# Shaping a minibinder for a Streptomyces ABM domain

The target is an ABM domain-containing protein from Streptomyces, possibly a single domain of it. Its binding site spans helices, strands and loops, mixing hydrophobic side chains with acidic ones.

Target sequence: MESVVVISTLRLREDRADEARKVIESLVARTHEDAGCLTFAAHEDAADPLTMVLVERWASQQAVDEHSQAPYLAEAMGRVGELLAAEPEIRFLNPLGYGTADKATLR

Starting binder, 94 residues: MSNIERLVAEARKHFTEEEAAEIERRLEEIARRGASDPALGELLYKIYFHLALLAGRRKLREEFGGDDEEDERFRREQLRRVRRDIRRAERLLD

A model of the two together, with the target as the first chain:
């Protein structure tokens, strides 16, 4: 069964960025407790510290759907939402299978 | 109580009873028909995010304050995004 890849891009408000980072740090820790979570990794854009990118892998679409509805996620998103400068960009991705599996598969 | 019912209930103060019932019915149908579909999963995730924003806004206002006009603009924007993404999801189901 193919894992599901999600990319979420968050634009942090300059005056609230440290608050947002703390909320996301706690969200990461809690999300890692979910058995269906294979990767949930926060990154900062190398040129823009106000752009955070979450790279996620979930064991199945069911796993990410359950995460999407989880009370812990709703609480974190409610806290972080006022701390963002723009609507988050969220993309669930289907692999295209180009190239060799070793280099084309996110592990 | 389903997670959708919980999310709508937590944001209920931002909706009329008619709006809440409408949104809840449409989300239940989307979630039921779109189970295990990544495109619908993406749209539902975005919808749940905006509902969570509405629920959290009240909590942060109690803690930090704000003004009523700013709150109303925030509410209108989140509702618009919720309805937009519901419509997108319904088109995918057709």
């Amino acid at each position: 069964m193919e894992s599901v890849v999600v990319i979420s891009t968050l634009r942090l408000r300059e005056d609230r960025a440290d608050e947002a980072r703390k909320v996301i740090e706690s969200l990461v820790a809690r999300t890692h407790e979910d058995a269906g979570c294979l990767t949930f990794a926060a990154h900062e854009d190398a040129a823009d510290p106000l752009t955070m990118v979450l790279v996620e892998r979930w064991a199945s679409q069911q796993a990410v759907d359950e995460h999407s509805q989880a009370p812990y996620l709703a609480e974190a998103m409610g806290r972080v939402g006022e701390l963002l400068a723009a609507e988050p960009e969220i993309r669930f991705l289907n692999p295209l299978g180009y190239g060799t599996a070793d280099k084309a598969t996110l592990r | 109580m389903s997670n959708i019912e919980r999310l709508v209930a937590e944001a209920r103060k931002h909706f009329t009873e008619e709006e809440a019932a409408e949104i809840e019915r449409r989300l239940e149908e989307i979630a039921r028909r779109g189970a295990s579909d990544p495109a619908l999963g993406e749209l539902l995730y975005k919808i749940y995010f905006h509902l969570a924003l509405l629920a959290g806004r009240r909590k942060l206002r109690e803690e930090f304050g704000g003004d009523d006009e700013e709150d109303e603009r925030f509410r209108r924007e989140q509702l618009r995004r919720v309805r937009r993404d519901i419509r997108r999801a319904e088109r995918l189901l057709d």

The binder initially docks mainly through helix 3. Its Tyr45 rests against target Ser68, Leu73, Ile90 and Phe92, and its Phe49 against target Met77 and Pro88. From helix 4, binder Arg81 and Arg84 form salt bridges with target Glu87.

However plausible they seem, all structures and binding effects here are computed, not measured. Each trial makes substitutions in the incumbent, the best binder so far.

## Trial 1

Could changing aspartate 37 to glycine, tyrosine 45 to glutamate and phenylalanine 49 to glycine weaken the interaction?

Result: Yes, it is predicted to weaken greatly.

No reliable pose emerges. Binder Asp37 only grazes target Gln61, but the two aromatic rings cover hydrophobic surface that includes target Met77, Ile90 and Phe92. Trading them for a charge and a gap plausibly removes the interface's core.

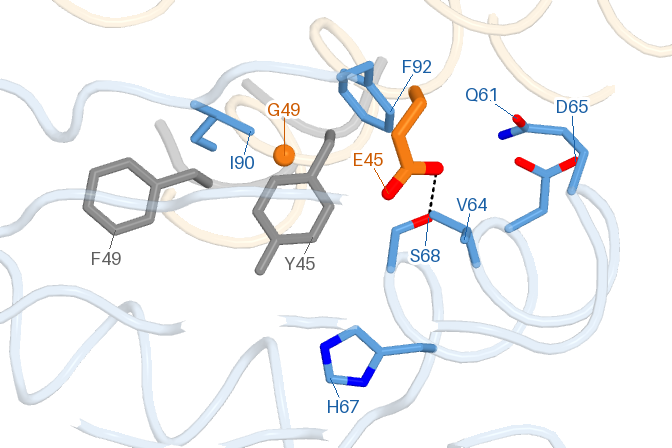
Tyrosine 45 to glutamate and phenylalanine 49 to glycine, old side chains gray and new orange, with target Ser68, Ile90 and Phe92 in blue. Throughout, dashed lines are the polar contacts of just the one model drawn; the text goes by what most predictions agree on, which may be fewer bonds.

## Trial 2

Should proline 38 to methionine, glutamate 42 to lysine and histidine 50 to lysine count as a gain in binding?

Result: Yes, predicted binding improves, and all three carry forward.

Where proline hardly reaches the target, Met38 nestles against target Val4, Phe92 and Asn94. Binder position 42 shifts its hydrogen bond from the backbone of target Phe92 to that of Ile90. Binder Lys50 turns a hydrogen bond with target Glu87 into a salt bridge. Both fuller packing and complementary charge may contribute.

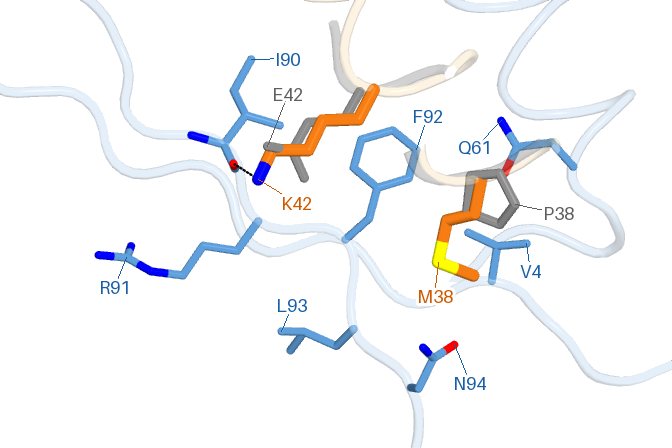
Proline 38 to methionine and glutamate 42 to lysine, with target Val4, Ile90, Phe92 and Asn94.

## Trial 3

Will asparagine 3 to glutamine, methionine 38 to arginine and lysine 42 to glutamine let the binder engage more strongly?

Result: No, much weaker engagement is expected.

The variant cannot be placed with confidence. The incumbent's Asn3 hydrogen-bonds to target Asp65 and Gln69, while its Met38 and Lys42 lean on target Phe92. Arginine may suit methionine's largely nonpolar patch poorly, though its effect is not isolated.

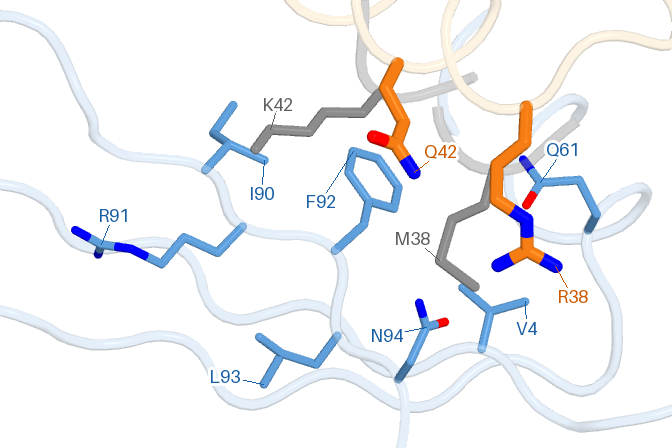
Methionine 38 to arginine and lysine 42 to glutamine, with target Val4, Ile90 and Phe92.

## Trial 4

Does changing leucine 44 to arginine, leucine 53 to glutamine and aspartate 68 to proline strengthen binding?

Result: Yes, modelled binding strengthens, and all three join the incumbent.

Binder Arg44 forms a salt bridge with target Asp65, where leucine has no lasting contact. Binder Gln53 lies against target Gly81 as leucine does, and position 68 in helix 4 stays out of contact. Binder Tyr45 also regains target Phe92. No single substitution can take the credit.

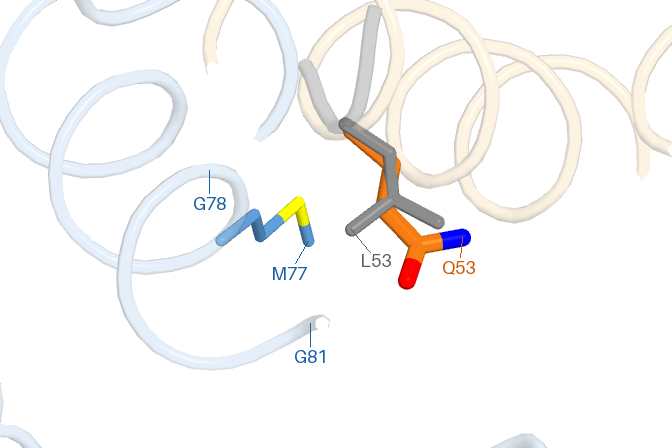
Leucine 53 to glutamine, with target Met77, Gly78 and Gly81.

## Trial 5

Could lysine 46 to arginine, tyrosine 48 to tryptophan and leucine 60 to methionine weaken the interaction?

Result: Yes, a large loss is predicted.

Binder Arg46 gains a hydrogen bond to the backbone of target Ile90, the tryptophan keeps tyrosine's contacts with target Ser68 and Gln69, and binder position 60 stays free. These contacts do not explain the loss.

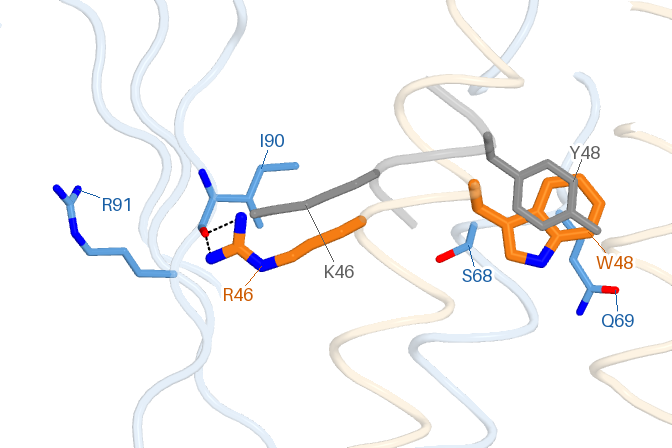
Tyrosine 48 to tryptophan and lysine 46 to arginine, with target Ser68, Gln69 and Ile90.

## Trial 6

Should glycine 41 to serine, arginine 57 to glycine and lysine 59 to histidine be considered a gain?

Result: No, computed binding falls sharply.

No dependable pose is found. The incumbent's Gly41 skims target Gln61, Asp65 and Phe92, while its Arg57 and Lys59 brush target Glu82 and Glu75. Serine might crowd a close approach, a new glycine might loosen helix 3, and less positive charge faces an acidic surface.

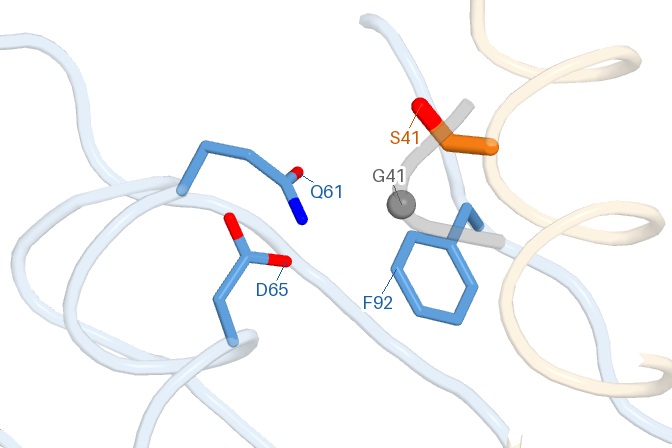
Glycine 41 to serine, overlaid on the earlier design's pose, with target Gln61, Asp65 and Phe92.

## Trial 7

Will threonine 16 to serine, lysine 42 to glutamine and glutamine 53 to alanine tighten the binder's hold?

Result: No, the predicted hold is far weaker.

Binder position 16, in a loop, stays off the target, and position 42 keeps target Phe92. The short alanine loses target Gly81, and binder Met38 loses target Asn94. Reduced packing and the missing positive charge may both matter.

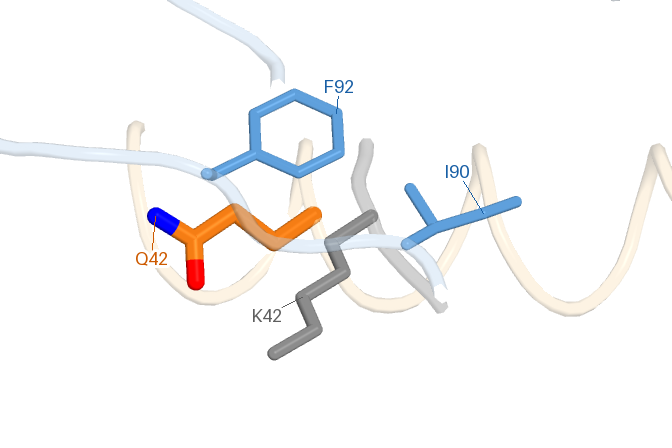
Lysine 42 to glutamine, with target Ile90 and Phe92.

## Trial 8

Does changing alanine 52 to leucine, lysine 59 to proline and arginine 84 to tyrosine strengthen binding?

Result: No, predicted binding gets much weaker.

The docking becomes uncertain, and each substitution is suspect. Binder Ala52 sits against target Ala74 and Met77, where leucine may not fit. Proline can disrupt helix 3, and tyrosine cannot reproduce arginine's salt bridge with target Glu87.

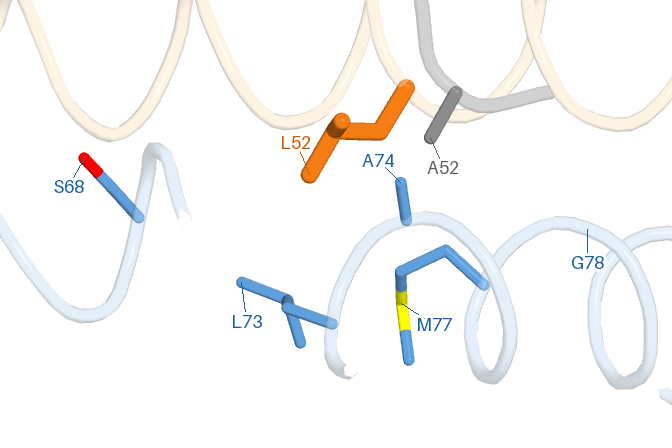
Alanine 52 to leucine, with target Leu73, Ala74 and Met77.

## Trial 9

Could arginine 6 to phenylalanine, aspartate 37 to valine and phenylalanine 49 to tyrosine weaken the interaction?

Result: Yes, severe weakening is expected.

There is no trustworthy pose to inspect. The incumbent's Arg6 rests on target Gln69, its Asp37 grazes target Gln61, and its Phe49 meets target Met77 and Pro88. Burying a hydroxyl in that last, nonpolar setting could be costly.

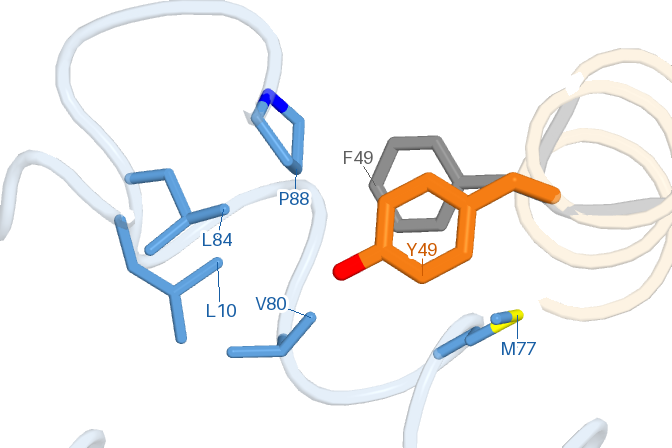
Phenylalanine 49 to tyrosine, overlaid on the earlier design's pose, with target Met77, Val80, Leu84 and Pro88.

## Trial 10

Should arginine 44 to histidine be considered a gain-of-binding substitution?

Result: No, it loses much of its predicted binding.

This substitution alone leaves the binder without a convincing pose. Histidine is shorter than the arginine that pairs with target Asp65, and mostly neutral. That does not show the salt bridge is essential, since the trouble could lie with histidine itself.

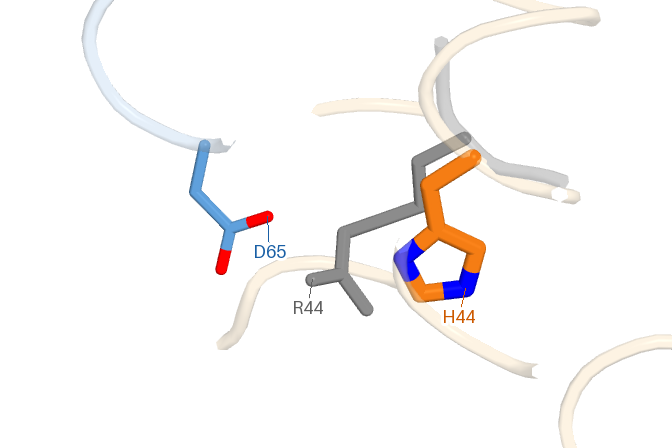
Arginine 44 to histidine, with target Asp65.

## Trial 11

Will methionine 38 to tyrosine, glycine 41 to tyrosine and tyrosine 45 to phenylalanine let the binder engage more strongly?

Result: No, modelled engagement is far weaker.

Binder Tyr38 keeps target Phe92 but loses Val4 and Asn94. Binder Tyr41 presses on target Val64, Ser68 and Phe92, while binder Phe45 exchanges target Phe92 for Pro88 and Ile90. Binder Asn3 and Arg44 both release target Asp65. The added bulk seems to displace existing contacts.

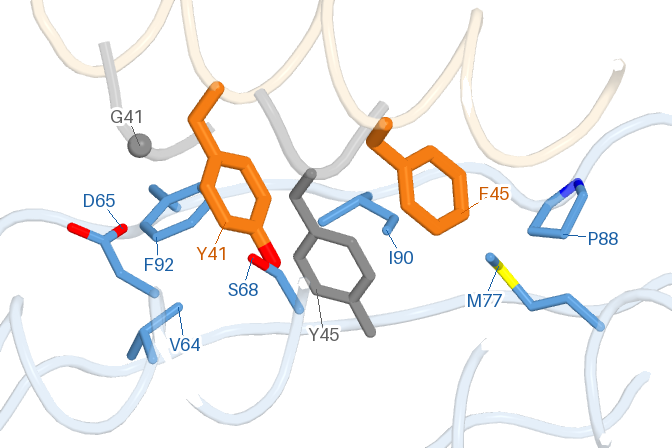
Tyrosine 45 to phenylalanine and glycine 41 to tyrosine, with target Val64, Ser68, Ile90 and Phe92.

## Trial 12

Does lysine 46 to glutamate strengthen binding?

Result: No, predicted binding stays about the same, and the lysine is kept.

Either side chain only brushes target Ile90. Tolerance of a full charge reversal suggests that this helix 3 position is peripheral.

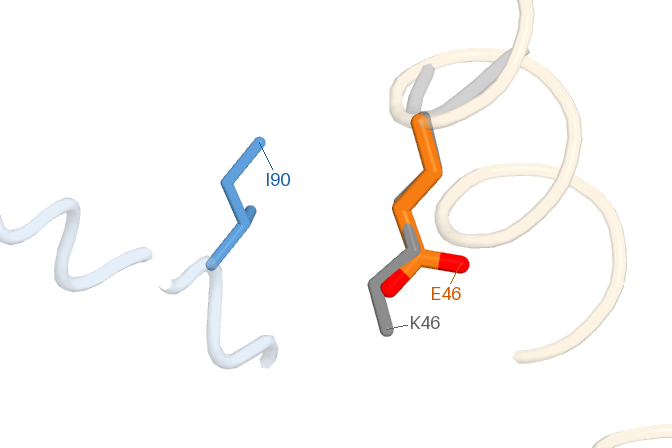
Lysine 46 to glutamate, with target Ile90.

## Trial 13

Could leucine 60 to tyrosine weaken the interaction?

Result: Yes, it is predicted to weaken.

Neither side chain makes a lasting target contact from this spot late in helix 3, so the contacts leave the loss unexplained.

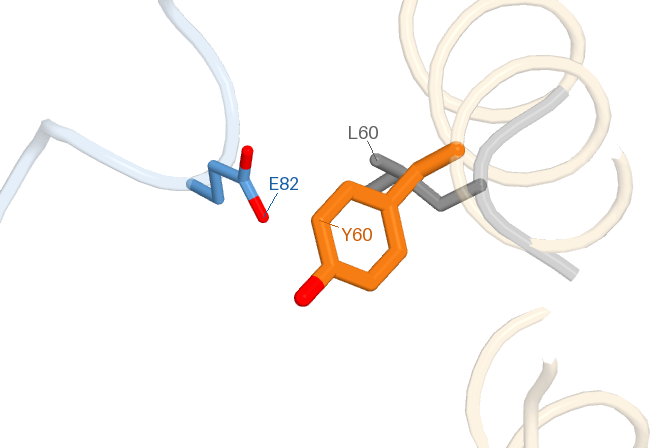
Leucine 60 to tyrosine, with target Glu82.

## Trial 14

Should arginine 44 to histidine, alanine 52 to isoleucine and leucine 60 to histidine count as a gain?

Result: No, computed binding drops steeply.

No reliable pose appears, as when histidine alone replaces the arginine facing target Asp65. Branched isoleucine may also crowd target Ala74 and Met77, but that cost cannot be separated. The incumbent's Leu60 has no stable contact to lose.

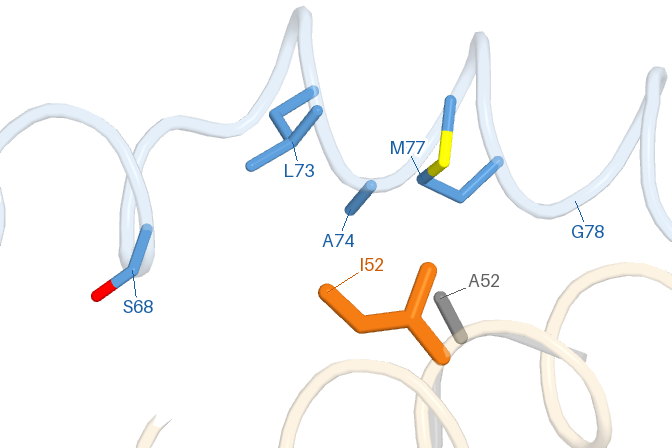
Alanine 52 to isoleucine, with target Leu73, Ala74 and Met77.

## Trial 15

Will glycine 56 to tyrosine let the binder engage more strongly?

Result: Yes, much stronger engagement is predicted, and this variant becomes the incumbent.

Glycine scarcely reaches target Gly78, whereas tyrosine lies across target Gly78, Arg79 and Glu82. Binder Arg57 also settles against target Glu82. A glycine leaves the target's helix exposed, and the flat ring probably covers that surface. Replacing the binder's glycine may also steady helix 3.

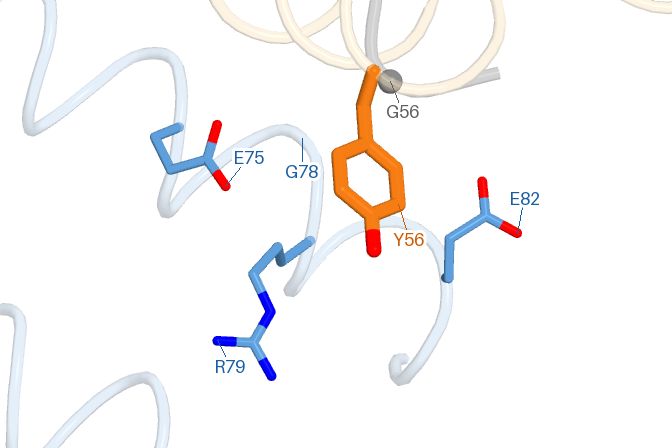
Glycine 56 to tyrosine, with target Gly78, Arg79 and Glu82.

## Trial 16

Does changing alanine 52 to glutamate, glutamine 53 to lysine and tyrosine 56 to tryptophan strengthen binding?

Result: No, modelled binding gets far weaker.

Binder Lys53 gains a salt bridge with target Glu87, but binder positions 56 and 57 lose their packing against target Glu82, and binder Lys59 loses its bridge to target Glu75. The new glutamate puts a charge against nonpolar target Ala74 and Met77, probably a further cost.

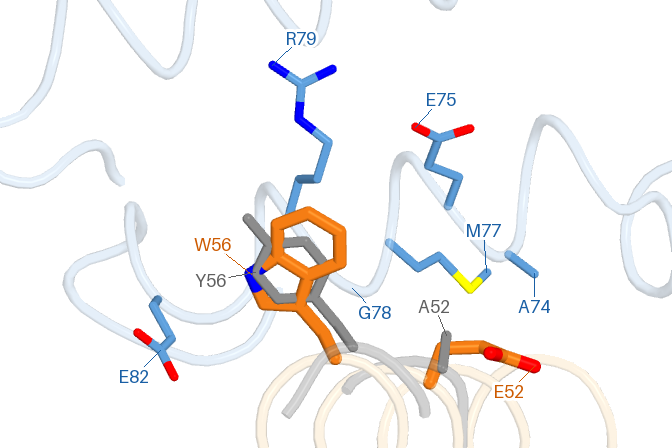
Tyrosine 56 to tryptophan and alanine 52 to glutamate, with target Ala74, Met77, Gly78 and Glu82.

## Trial 17

Could methionine 38 to tryptophan, phenylalanine 49 to tyrosine and arginine 84 to threonine weaken the interaction?

Result: Yes, the expected loss is large.

Tryptophan gives up target Val4 and Asn94, perhaps lacking methionine's flexibility. Tyrosine trades target Gly81 for Glu87, and threonine forfeits the salt bridge to that glutamate. Binder Gln53, Tyr56 and Arg57 also lose packing, suggesting a wider disturbance.

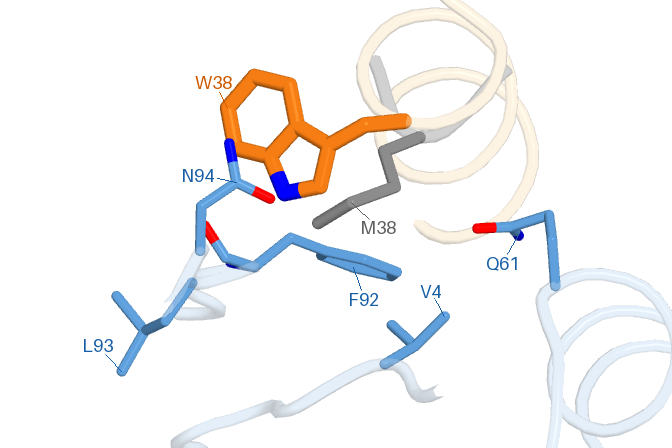
Methionine 38 to tryptophan, with target Val4, Phe92 and Asn94.

## Trial 18

Should methionine 38 to valine, glutamine 53 to proline and lysine 59 to glutamate be considered a gain?

Result: No, predicted binding suffers greatly.

The shorter valine holds only target Phe92. Proline loses target Gly81 and may bend helix 3, consistent with binder Tyr56 and Arg57 slipping off target Glu82. Reversing the lysine's charge removes its salt bridge with target Glu75.

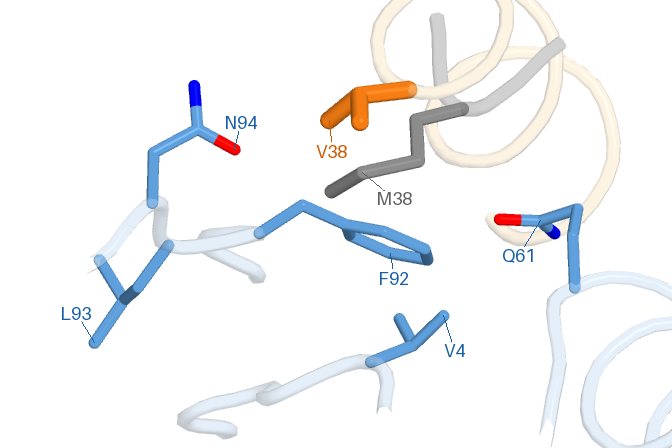
Methionine 38 to valine, with target Val4, Phe92 and Asn94.

## Trial 19

Will arginine 44 to glutamate let the binder engage more strongly?

Result: No, predicted engagement is about the same, and the arginine stays.

The salt bridge with target Asp65 disappears, along with some packing against target Phe92 and Glu82. Binder Asn3 gains contacts with target Asp65 and Gln69, possibly compensating. The bridge appears dispensable in this incumbent, so charge alone is a poor explanation for histidine's earlier effect.

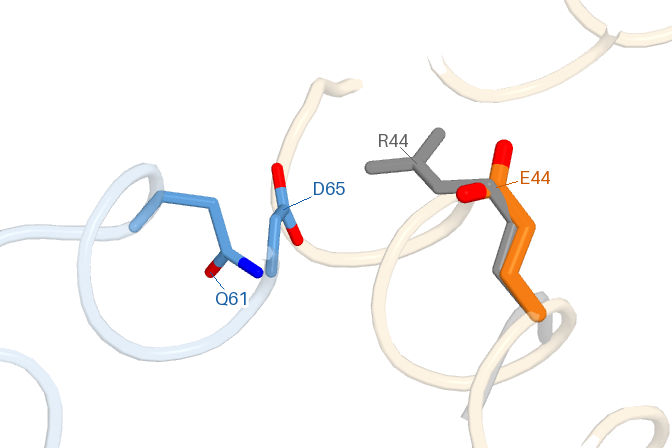
Arginine 44 to glutamate, with target Gln61 and Asp65.

## What does this target want from a binder?

The best design comes from trial 15 and is predicted to bind far better than the start. It combines the substitutions of trials 2, 4 and 15.

Final sequence: MSNIERLVAEARKHFTEEEAAEIERRLEEIARRGASDMALGKLRYKIYFKLAQLAYRRKLREEFGGDPEEDERFRREQLRRVRRDIRRAERLLD

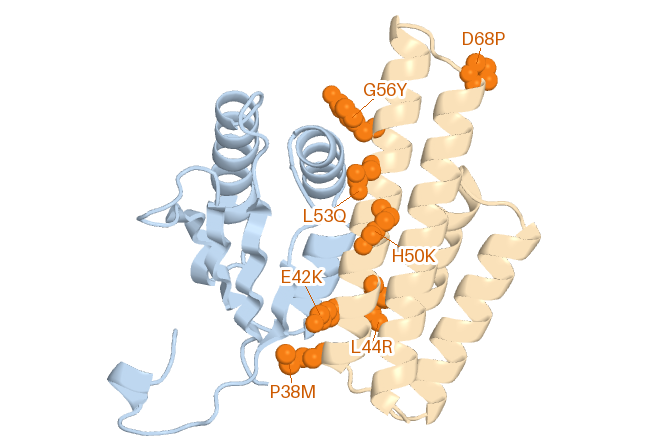
The final complex, target pale blue and binder pale orange, with side chains that differ from the start as orange spheres.

The predictions favor one helix carrying a row of well-fitted side chains. Flexible binder Met38 spans target Val4, Phe92 and Asn94. The binder's aromatic Tyr45, Tyr48 and Phe49 cover target Ser68, Gln69, Met77, Pro88 and Ile90, and its small Ala52 fits against target Ala74 and Met77. Binder Tyr56, over target Gly78, is the only gain traced to a single substitution.

Around this core, the favored design pairs binder Arg57 with target Glu82, binder Lys59 with target Glu75, and binder Arg81 and Arg84 with target Glu87. Charge seems less important at binder positions 44 and 46, and the salt bridge from binder Lys50 is absent from the final interface.

The predictions disfavor histidine at binder position 44 and tyrosine at 60, each tested alone. Less certainly, because the substitutions come in groups, they argue against stripping the rings from binder positions 45 and 49, adding a hydroxyl at 49, enlarging 41 or 52, replacing Met38, or putting proline at 53 or 59 in helix 3.